# A minibinder against a GGDEF domain-containing protein

The binder covered a largely helical surface on a GGDEF domain-containing protein from Eubacteriales, where aromatic and aliphatic side chains lay among polar ones, next to strands and loops. The 72-residue minibinder met this surface with a loop and its second and third helices. Every structure and every effect on binding described here was computed, not measured.

Target sequence: MFKNLSVTDPLTNMANRRALDEFLAWNWVLYKETKMPISFMMIDIDFFKLYNDNYGHLKGDEVLMLVASYINASCEKGDFVARYGGEEFIVIMLNKDKKEAMKNANNIMQNIYHLNIKHEFSSVSDRLTLSMGITTAHIGTTKEYEDYIKKADEALYEAKQYGRNKYIFIE

Starting binder sequence: MKVEDMSKEELIKESERLLKEFKENKKDDGISDASIKFVEFLLEVIKKDGEEHGREAAIALLRFLLKYRKKQ

Predicted starting complex, target first:
């Protein structure tokens, strides 16, 4: 009972950060040993604070639920999705390399763009957009999953600095 | 029989047996549902993979599951 509440985000029904950490702590050791690529994608909603400030918290919650639903729908078997923060999501793509991860990022971005969620207060579009940071763990890596989450977060930061509404991959 | 002497098919079958055992004896602080799904996904990837890489991944998986059971 309490375990389910502590591992699921009640708004989006996604895994929460605790569930992400538990999943990675167990599965990272196994995944490194099977020598398969694994990709990390950090996603943030552009100008979400401005959205909430101008449209209200209830509208912001509706946007979060809708974005979460479309991220889930874009994921395949073996992908793990979590709400990482207030407006941040993370996708772990098992057995997916750079090319496959970039294709998924593009699909997510296009799906959200075509929802045409009006965002009159965005400075980069007439609608809600996402920024994304992506990296792929090399087969045989000696690094830990925290290093790749940090690298995906750094790539996300660059996407925001270079104009938002885009995804950036870092090696 | 040693893991490295097993065929890919034998490795997969034994891994599936261990996974079933873990699911049937699941504890609150044991293997998570998400991790079980990951191992199931990995087994599907191994089955579809080439014989050499698939067998290497199957060996790694079975060794990991046996090590985990020993810790139980």
């Amino acid at each position: 009972m309490f375990k389910n509440l502590s591992v699921t985000d009640p708004l989006t029904n996604m895994a929460n950060r605790r569930a992400l950490d538990e999943f990675l702590a167990w599965n990272w050791v196994l995944y490194k040993e099977t020598k398969m690529p694994i990709s990390f994608m950090m996603i943030d909603i552009d100008f979400f604070k401005l959205y909430n400030d101008n449209y209200g918290h209830l509208k912001g919650d509706e946007v979060l639920m809708l974005v979460a639903s479309y991220i889930n729908a874009s994921c395949e078997k073996g992908d793990f999705v979590a709400r990482y923060g207030g407006e941040e999501f993370i996708v772990i793509m098992l057995n997916k390399d750079k090319k496959e991860a970039m294709k998924n990022a593009n699909n997510i971005m296009q799906n959200i763009y075509h929802l045409n969620i009006k965002h009159e207060f965005s400075s980069v579009s007439d609608r809600l957009t996402l920024s994304m940071g992506i990296t792929t763990a090399h087969i045989g890596t000696t690094k830990e999953y925290e290093d790749y989450i940090k690298k995906a977060d750094e790539a996300l930061y660059e996407a925001k600095q270079y104009g938002r509404n885009k995804y950036i991959f870092i090696e | 029989m040693k893991v490295e002497d097993m065929s890919k098919e034998e490795l997969i079958k034994e891994s599936e047996r261990l996974l079933k055992e873990f699911k049937e004896n699941k504890k609150d602080d044991g293997i998570s549902d998400a991790s079980i799904k990951f191992v199931e996904f990995l087994l599907e990837v191994i089955k579809k993979d080439g014989e050499e890489h698939g067998r290497e991944a199957a060996i790694a998986l079975l060794r990991f599951l046996l090590k985990y059971r020993k810790k139980q």

In the starting model, binder helix 2 set Ala34 and Phe38 against target Phe23, with Phe41 farther along against target Leu94. Binder helix 3 laid Leu61, Phe64 and Tyr68 over the patch around target Trp26 and Leu30. This design served as the first running best.

## The contact faces of helices 2 and 3

The variant V39I/V45Y/L61M was predicted to bind more weakly than the starting design. Binder Val39, Val45 and Leu61 had rested on target Trp26, Met36 and Leu30, respectively. Larger or longer side chains may have crowded these contacts, but the variant could not be placed reliably on the target, so the cause stayed open.

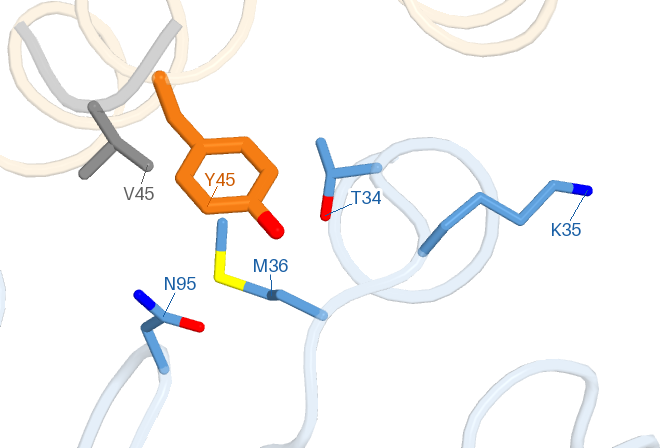
Binder mutation V45Y near target Thr34, Met36 and Asn95, with the old side chain gray, the new one orange and target residues blue. These views use one predicted model apiece and draw its polar contacts as dashes; the text goes by what most predictions agree on, which may be fewer bonds.

Predicted binding was also reduced by A34R/F41L/F64Y. The mutations put a long, charged side chain where binder Ala34 had met target Phe23 and Phe80, removed the ring lying against target Lys77, Gly78, Leu94 and Asn95, and added a hydroxyl to the ring beside target Trp26. With no dependable model of the complex, none could be singled out.

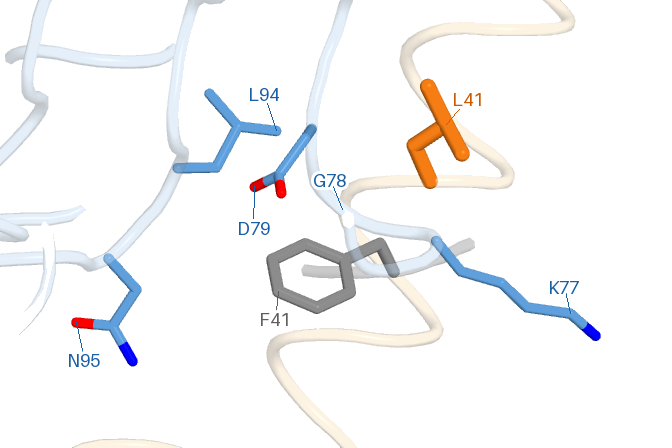
Binder mutation F41L beside target Lys77, Gly78, Leu94 and Asn95.

H53Q/F64D was expected to reduce affinity sharply. Binder His53 had only grazed the target, whereas Phe64 had covered target Trp26, Val29 and Leu30. Burying a short, charged aspartate among those nonpolar groups would be costly, which made F64D the likelier cause, although the variant's bound position was uncertain.

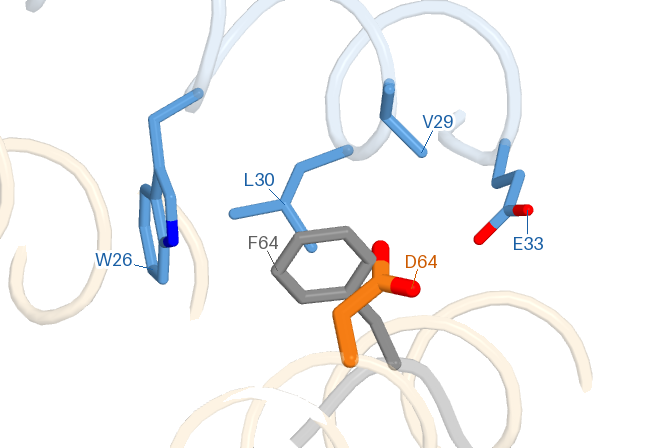
Binder mutation F64D with target Trp26, Val29, Leu30 and Glu33.

The combination I31Y/L61M/Y68W was predicted to diminish binding. Binder Ile31 and Tyr68 had both leaned on target Trp26, and Leu61 on target Leu30. Bulkier rings might not have fitted around the tryptophan, but no trustworthy pose emerged to confirm this. The starting design remained the running best.

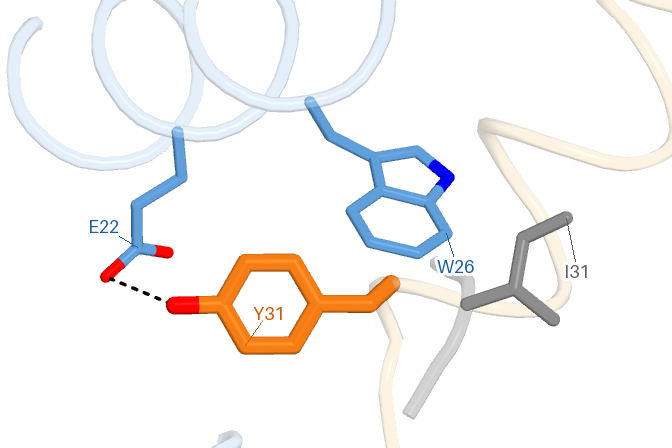
Binder mutation I31Y near target Glu22 and Trp26.

With A34Y/F64H/Y68H, predicted binding was improved, and the variant became the running best. Binder Tyr34 kept the alanine's contact with target Phe80, gave up Phe23 and reached Ala15 and Ala19. On helix 3, His64 left target Val29 but stayed against Trp26 and Leu30 and formed a hydrogen bond to the Trp26 backbone, while binder His68 still touched that tryptophan. Histidine offers a flat ring that can also hydrogen-bond, which plausibly suited this patch, though its share could not be separated from the tyrosine's.

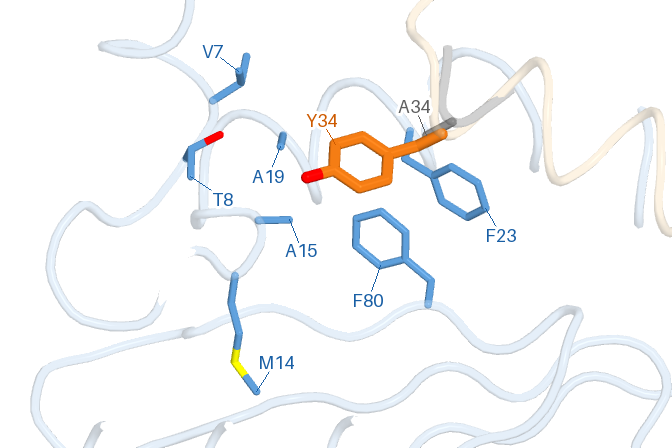
Binder mutation A34Y among target Val7, Ala15, Ala19, Phe23 and Phe80.

## The edge around target Thr34 and Met36

F41A/V45T/A60P was predicted to bind more weakly than the new running best. Binder Ala41 scarcely reached target Lys77, Gly78 and Leu94, which the phenylalanine had covered, and no longer met Asn95. Binder Thr45 and Pro60 kept the contacts with target Met36 and Glu33, while binder Phe38 lost target Tyr31. The missing ring was the most visible explanation, but proline could also have strained helix 3.

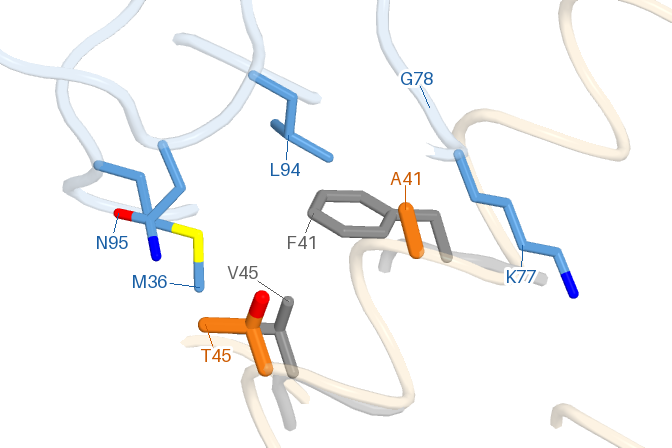
Binder mutations F41A/V45T with target Met36, Lys77, Gly78, Leu94 and Asn95.

The pair L42F/A60K was expected to reduce affinity and was not kept. Binder Phe42 touched target Leu30 and Thr34, as the leucine had, but missed Met36, and binder Ala57 came away from target Thr34. There were gains too: Lys60 formed a salt bridge with target Glu33, Tyr34 bonded to the backbone of target Ala15, and His53 met target Lys35. The contacts did not clearly explain the result, though exposed salt bridges often add little because water competes for both charges.

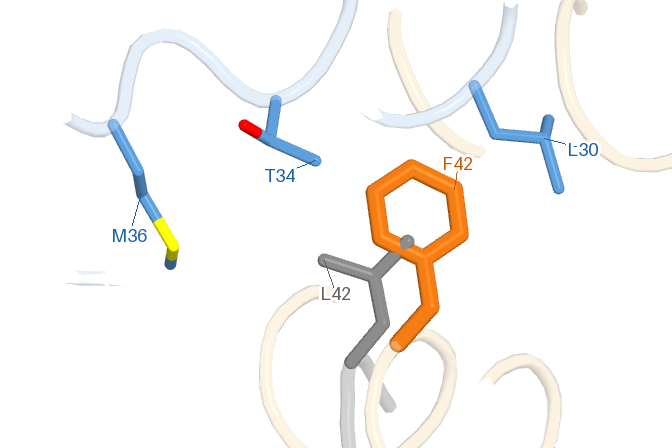
Binder mutation L42F beside target Leu30, Thr34 and Met36.

## Helix 2 over target Phe23 and Asn27

S35N/V39T was predicted to boost binding greatly, and both mutations were carried forward. Binder Asn35, like the serine, lay against target Trp26 and hydrogen-bonded to Asn27, while Thr39 touched Trp26 more lightly than the valine had. Elsewhere, binder Ile31 moved from target Trp26 to Ala19, Glu22 and Phe23, and binder Phe38 lost target Asn27 and Tyr31. The mutated residues' own contacts did not account for so large a gain; a better seating of the neighbouring loop was one possibility.

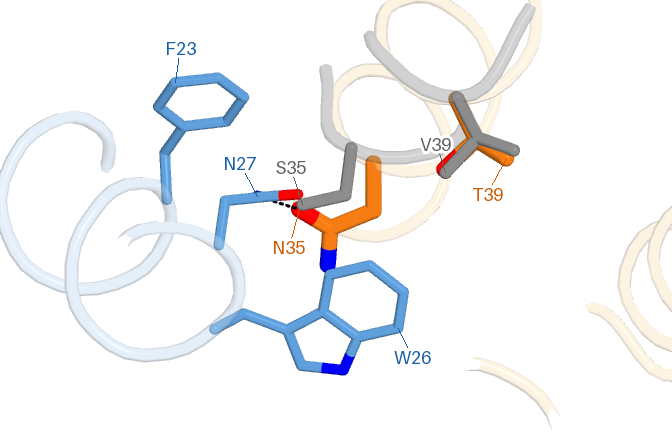
Binder mutations S35N/V39T with target Phe23, Trp26 and Asn27.

Predicted binding was strongly reduced for Y34I/F38H/E44K. Binder Glu44 had formed a salt bridge with target Lys77, and Lys44 put a like charge there instead. Ile34 kept target Phe80 but traded Ala15 for Phe23, and binder Ile31 left target Ala19 and Phe23 for Val7. His38 lost target Phe80 while making backbone-mediated hydrogen bonds with Tyr31 and Asp79. Charge repulsion and the loss of the tyrosine's reach were both credible causes.

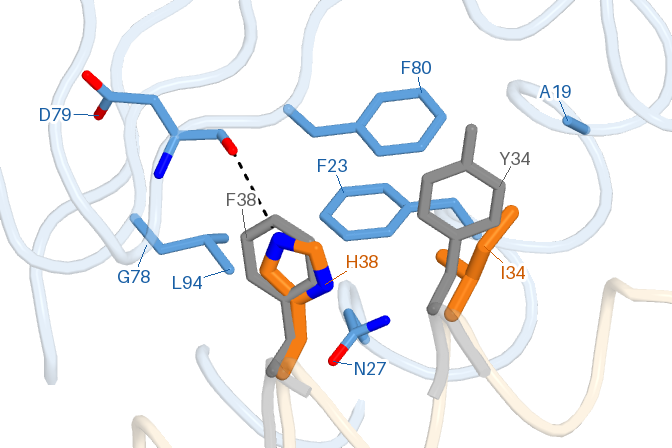
Binder mutations F38H/Y34I among target Ala19, Phe23, Asp79, Phe80 and Leu94.

F38S/L42F/L65M was predicted to bind more tightly and became the running best. Binder Phe38 had spanned target Phe23, Gly78, Asp79, Phe80 and Leu94; the small Ser38 kept only Phe23 but added a hydrogen bond to Asn27. Binder Phe42 retained target Leu30, Thr34 and Met36 and gained Tyr31, and Met65 reached target Trp26, where the leucine had made no lasting contact. Binder Ile31 also returned to target Trp26, Tyr34 regained target Ala19, and Asn35 bonded to the backbone of target Glu22.

L42F had earlier been part of a variant with reduced predicted binding, when position 38 still held phenylalanine. Shrinking that residue, one helical turn away, may have made room for the new ring, although other differences between the variants prevented a firm conclusion.

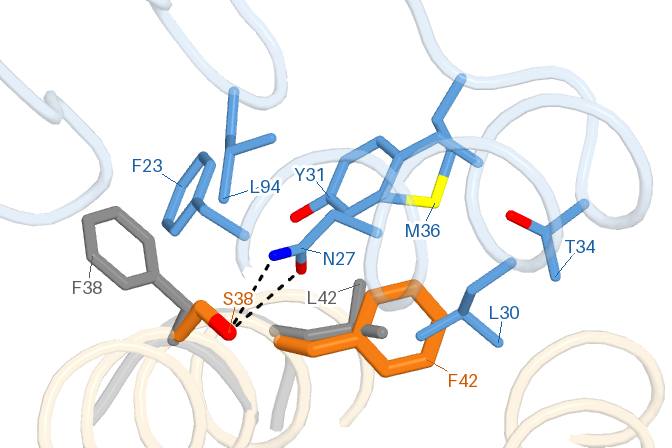
Binder mutations F38S/L42F with target Phe23, Asn27, Leu30, Tyr31 and Met36.

Y34S/S38F was expected to reduce affinity substantially. Binder Ser34 only brushed target Phe80, giving up the tyrosine's contacts with Val7, Ala15 and Ala19. The restored Phe38 recovered its broad packing but could not hydrogen-bond to target Asn27. Binder Phe41 also lost target Leu94 and Asn95, and Ala60 lost target Glu33, suggesting that the exchange of large and small side chains had shifted the binder.

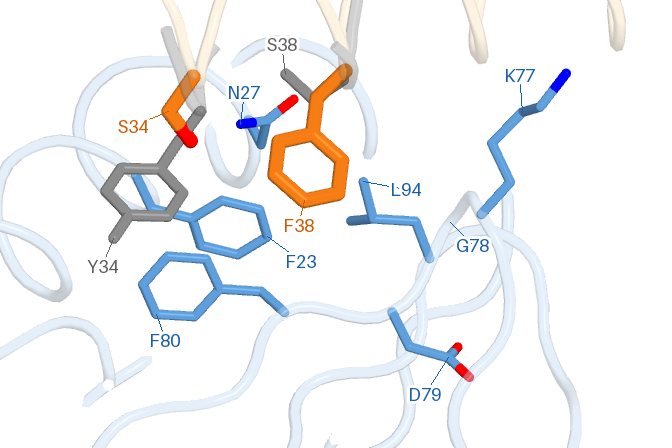
Binder mutations S38F/Y34S near target Phe23, Asn27, Gly78, Phe80 and Leu94.

## The rim and the middle of the interface

K26P/A57I left predicted binding essentially unchanged and was not adopted. Binder position 26, in a loop, made no persistent target contact as either lysine or proline. Ile57 rested on target Thr34 just as the alanine had, while binder His53 lost its hold on target Met36 and the Thr34 backbone. This part of the rim appeared tolerant.

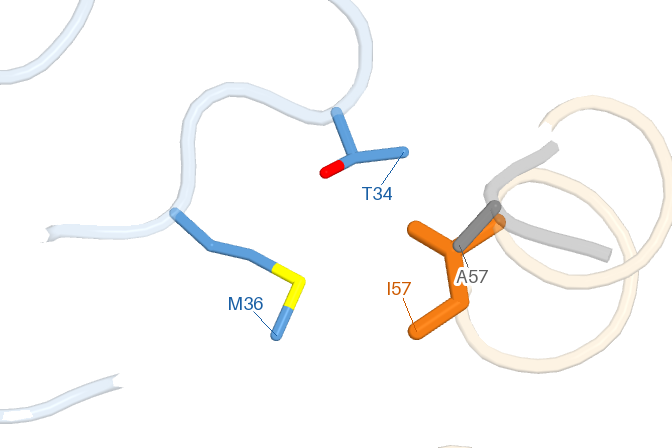
Binder mutation A57I beside target Thr34 and Met36.

The variant S38L/H68N was predicted to bind far more weakly. Binder Leu38 lay against target Phe23, Asn27 and Tyr31, but without the serine's hydrogen bond. Asn68 stayed on target Trp26 and gained a hydrogen bond to it. Nearby, binder Asn35 lost its bond to target Glu22, Tyr34 traded target Ala19 for Phe23, and Ile31 left target Trp26 for Val7 and Ala19. A larger nonpolar residue at position 38 may have unseated this end of helix 2, though losing the histidine ring could also have mattered.

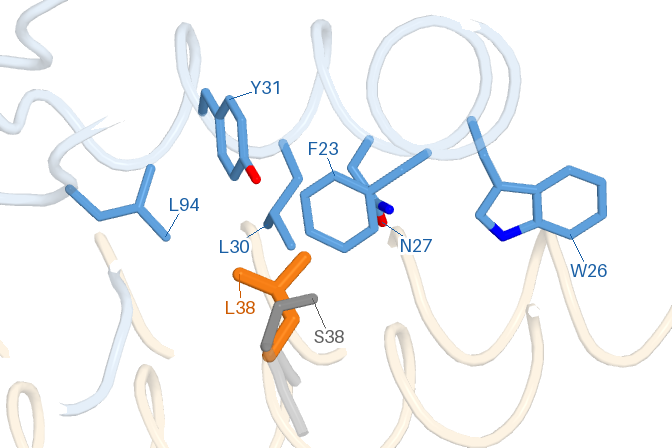
Binder mutation S38L among target Phe23, Trp26, Asn27, Tyr31 and Leu94.

For D28K/F42L/E44D, predicted binding was about the same, so the running best stood. Binder position 28 had no stable target contact before or after. Leu42 kept target Leu30, Tyr31 and Met36, losing only Thr34, and Asp44 preserved the salt bridge to target Lys77. Both contact positions retained their chemical character, which probably explained the tolerance.

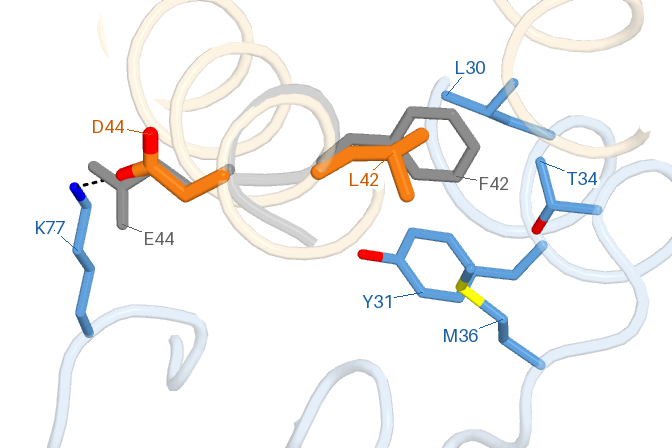
Binder mutations F42L/E44D with target Leu30, Tyr31, Thr34, Met36 and Lys77.

H53R/A60V was expected neither to enhance nor to reduce affinity appreciably, and was set aside. Binder Arg53 gave up the histidine's contacts with target Thr34 and Met36, whereas Val60 added target Thr34 to the existing contact with Glu33. Binder His64 gained target Val29, and Phe42 lost target Leu30. These exchanges may have cancelled, or each may have counted for little.

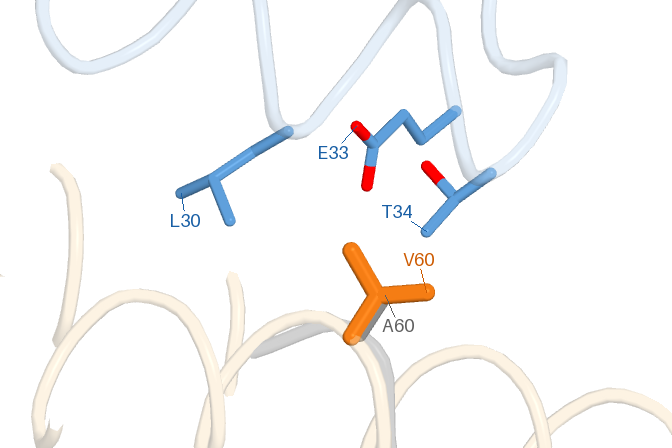
Binder mutation A60V near target Leu30, Glu33 and Thr34.

Predicted binding was likewise about unchanged by K37R/K48E/A60V, which was not retained. Binder positions 37 and 48 did not steadily engage the target with either side chain. Val60 again touched target Glu33 and Thr34, and binder Val45 picked up target Asn95, so extra packing at the rim seemed to offer little.

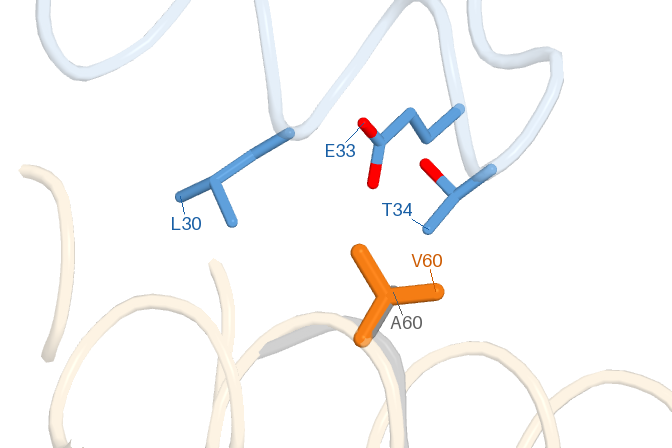
Binder mutation A60V alongside target Leu30, Glu33 and Thr34.

I31V/S38P/L61F was predicted to diminish binding severely. Binder Pro38 still touched target Phe23 but had no hydroxyl for Asn27. Binder Asn35 lost its hydrogen bonds to target Glu22 and Asn27, and Glu44 lost its salt bridge to target Lys77. Val31 met target Val7 and Glu22 instead of Trp26, while Phe61 stayed on target Leu30. Proline lacks the backbone amide hydrogen that a helix uses, so distortion of helix 2 was a reasonable inference, though S38P was not tested alone.

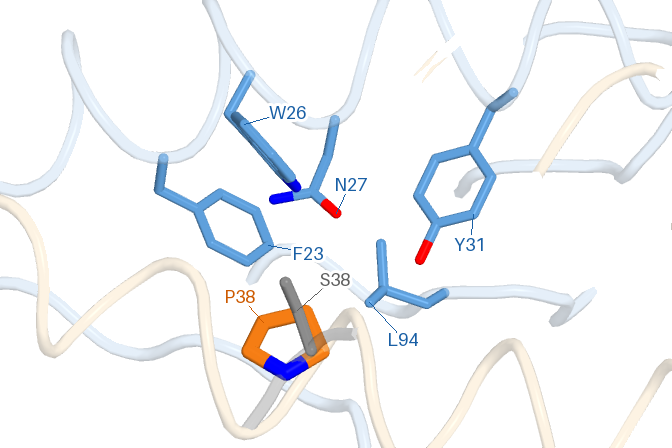
Binder mutation S38P with target Phe23, Trp26, Asn27, Tyr31 and Leu94.

## The whole interface

The best design overall carried A34Y/S35N/F38S/V39T/L42F/F64H/L65M/Y68H. It was predicted to bind far more tightly than the starting design, and its interface was modelled with confidence.

Final binder sequence: MKVEDMSKEELIKESERLLKEFKENKKDDGISDYNIKSTEFFLEVIKKDGEEHGREAAIALLRHMLKHRKKQ

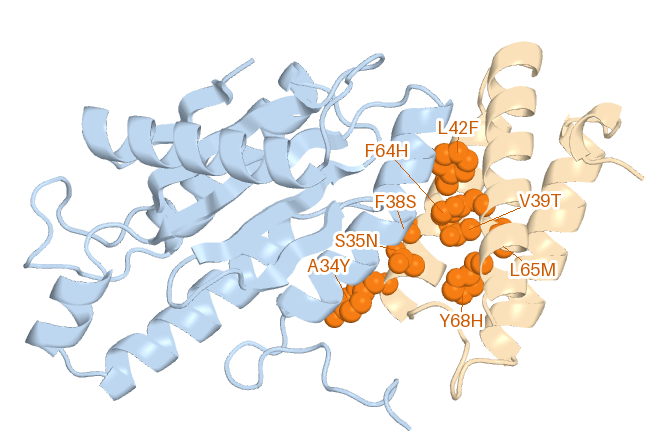
The final complex, with the target pale blue, the binder pale orange and side chains that differ from the start shown as orange spheres.

Because every variant combined mutations, the preferences at single positions remained inferences. On binder helix 2, the predictions favored a polar centre between large hydrophobic side chains. Tyr34 covered target Val7, Ala15, Ala19 and Phe80. In the final model, Asn35 and the small Ser38 hydrogen-bonded to target Asn27, and Thr39 to target Trp26. Beyond them, the favored residues were an aromatic at position 41 against target Leu94 and its neighbouring loops, phenylalanine or leucine at 42 against target Leu30, Tyr31 and Met36, and either acidic residue at 44 opposite target Lys77.

The predictions also favored surrounding target Trp26 with binder Ile31 from the loop and His64, Met65 and His68 from helix 3. Added nonpolar bulk at binder positions 57 and 60 brought no evident benefit. The changes to avoid, judging by the variants with weaker predicted binding, were removing the ring at binder position 34 or 41, replacing Ser38 with a bulky nonpolar residue, putting a positive charge at 44 or a negative one at 64, and introducing proline into either contact helix.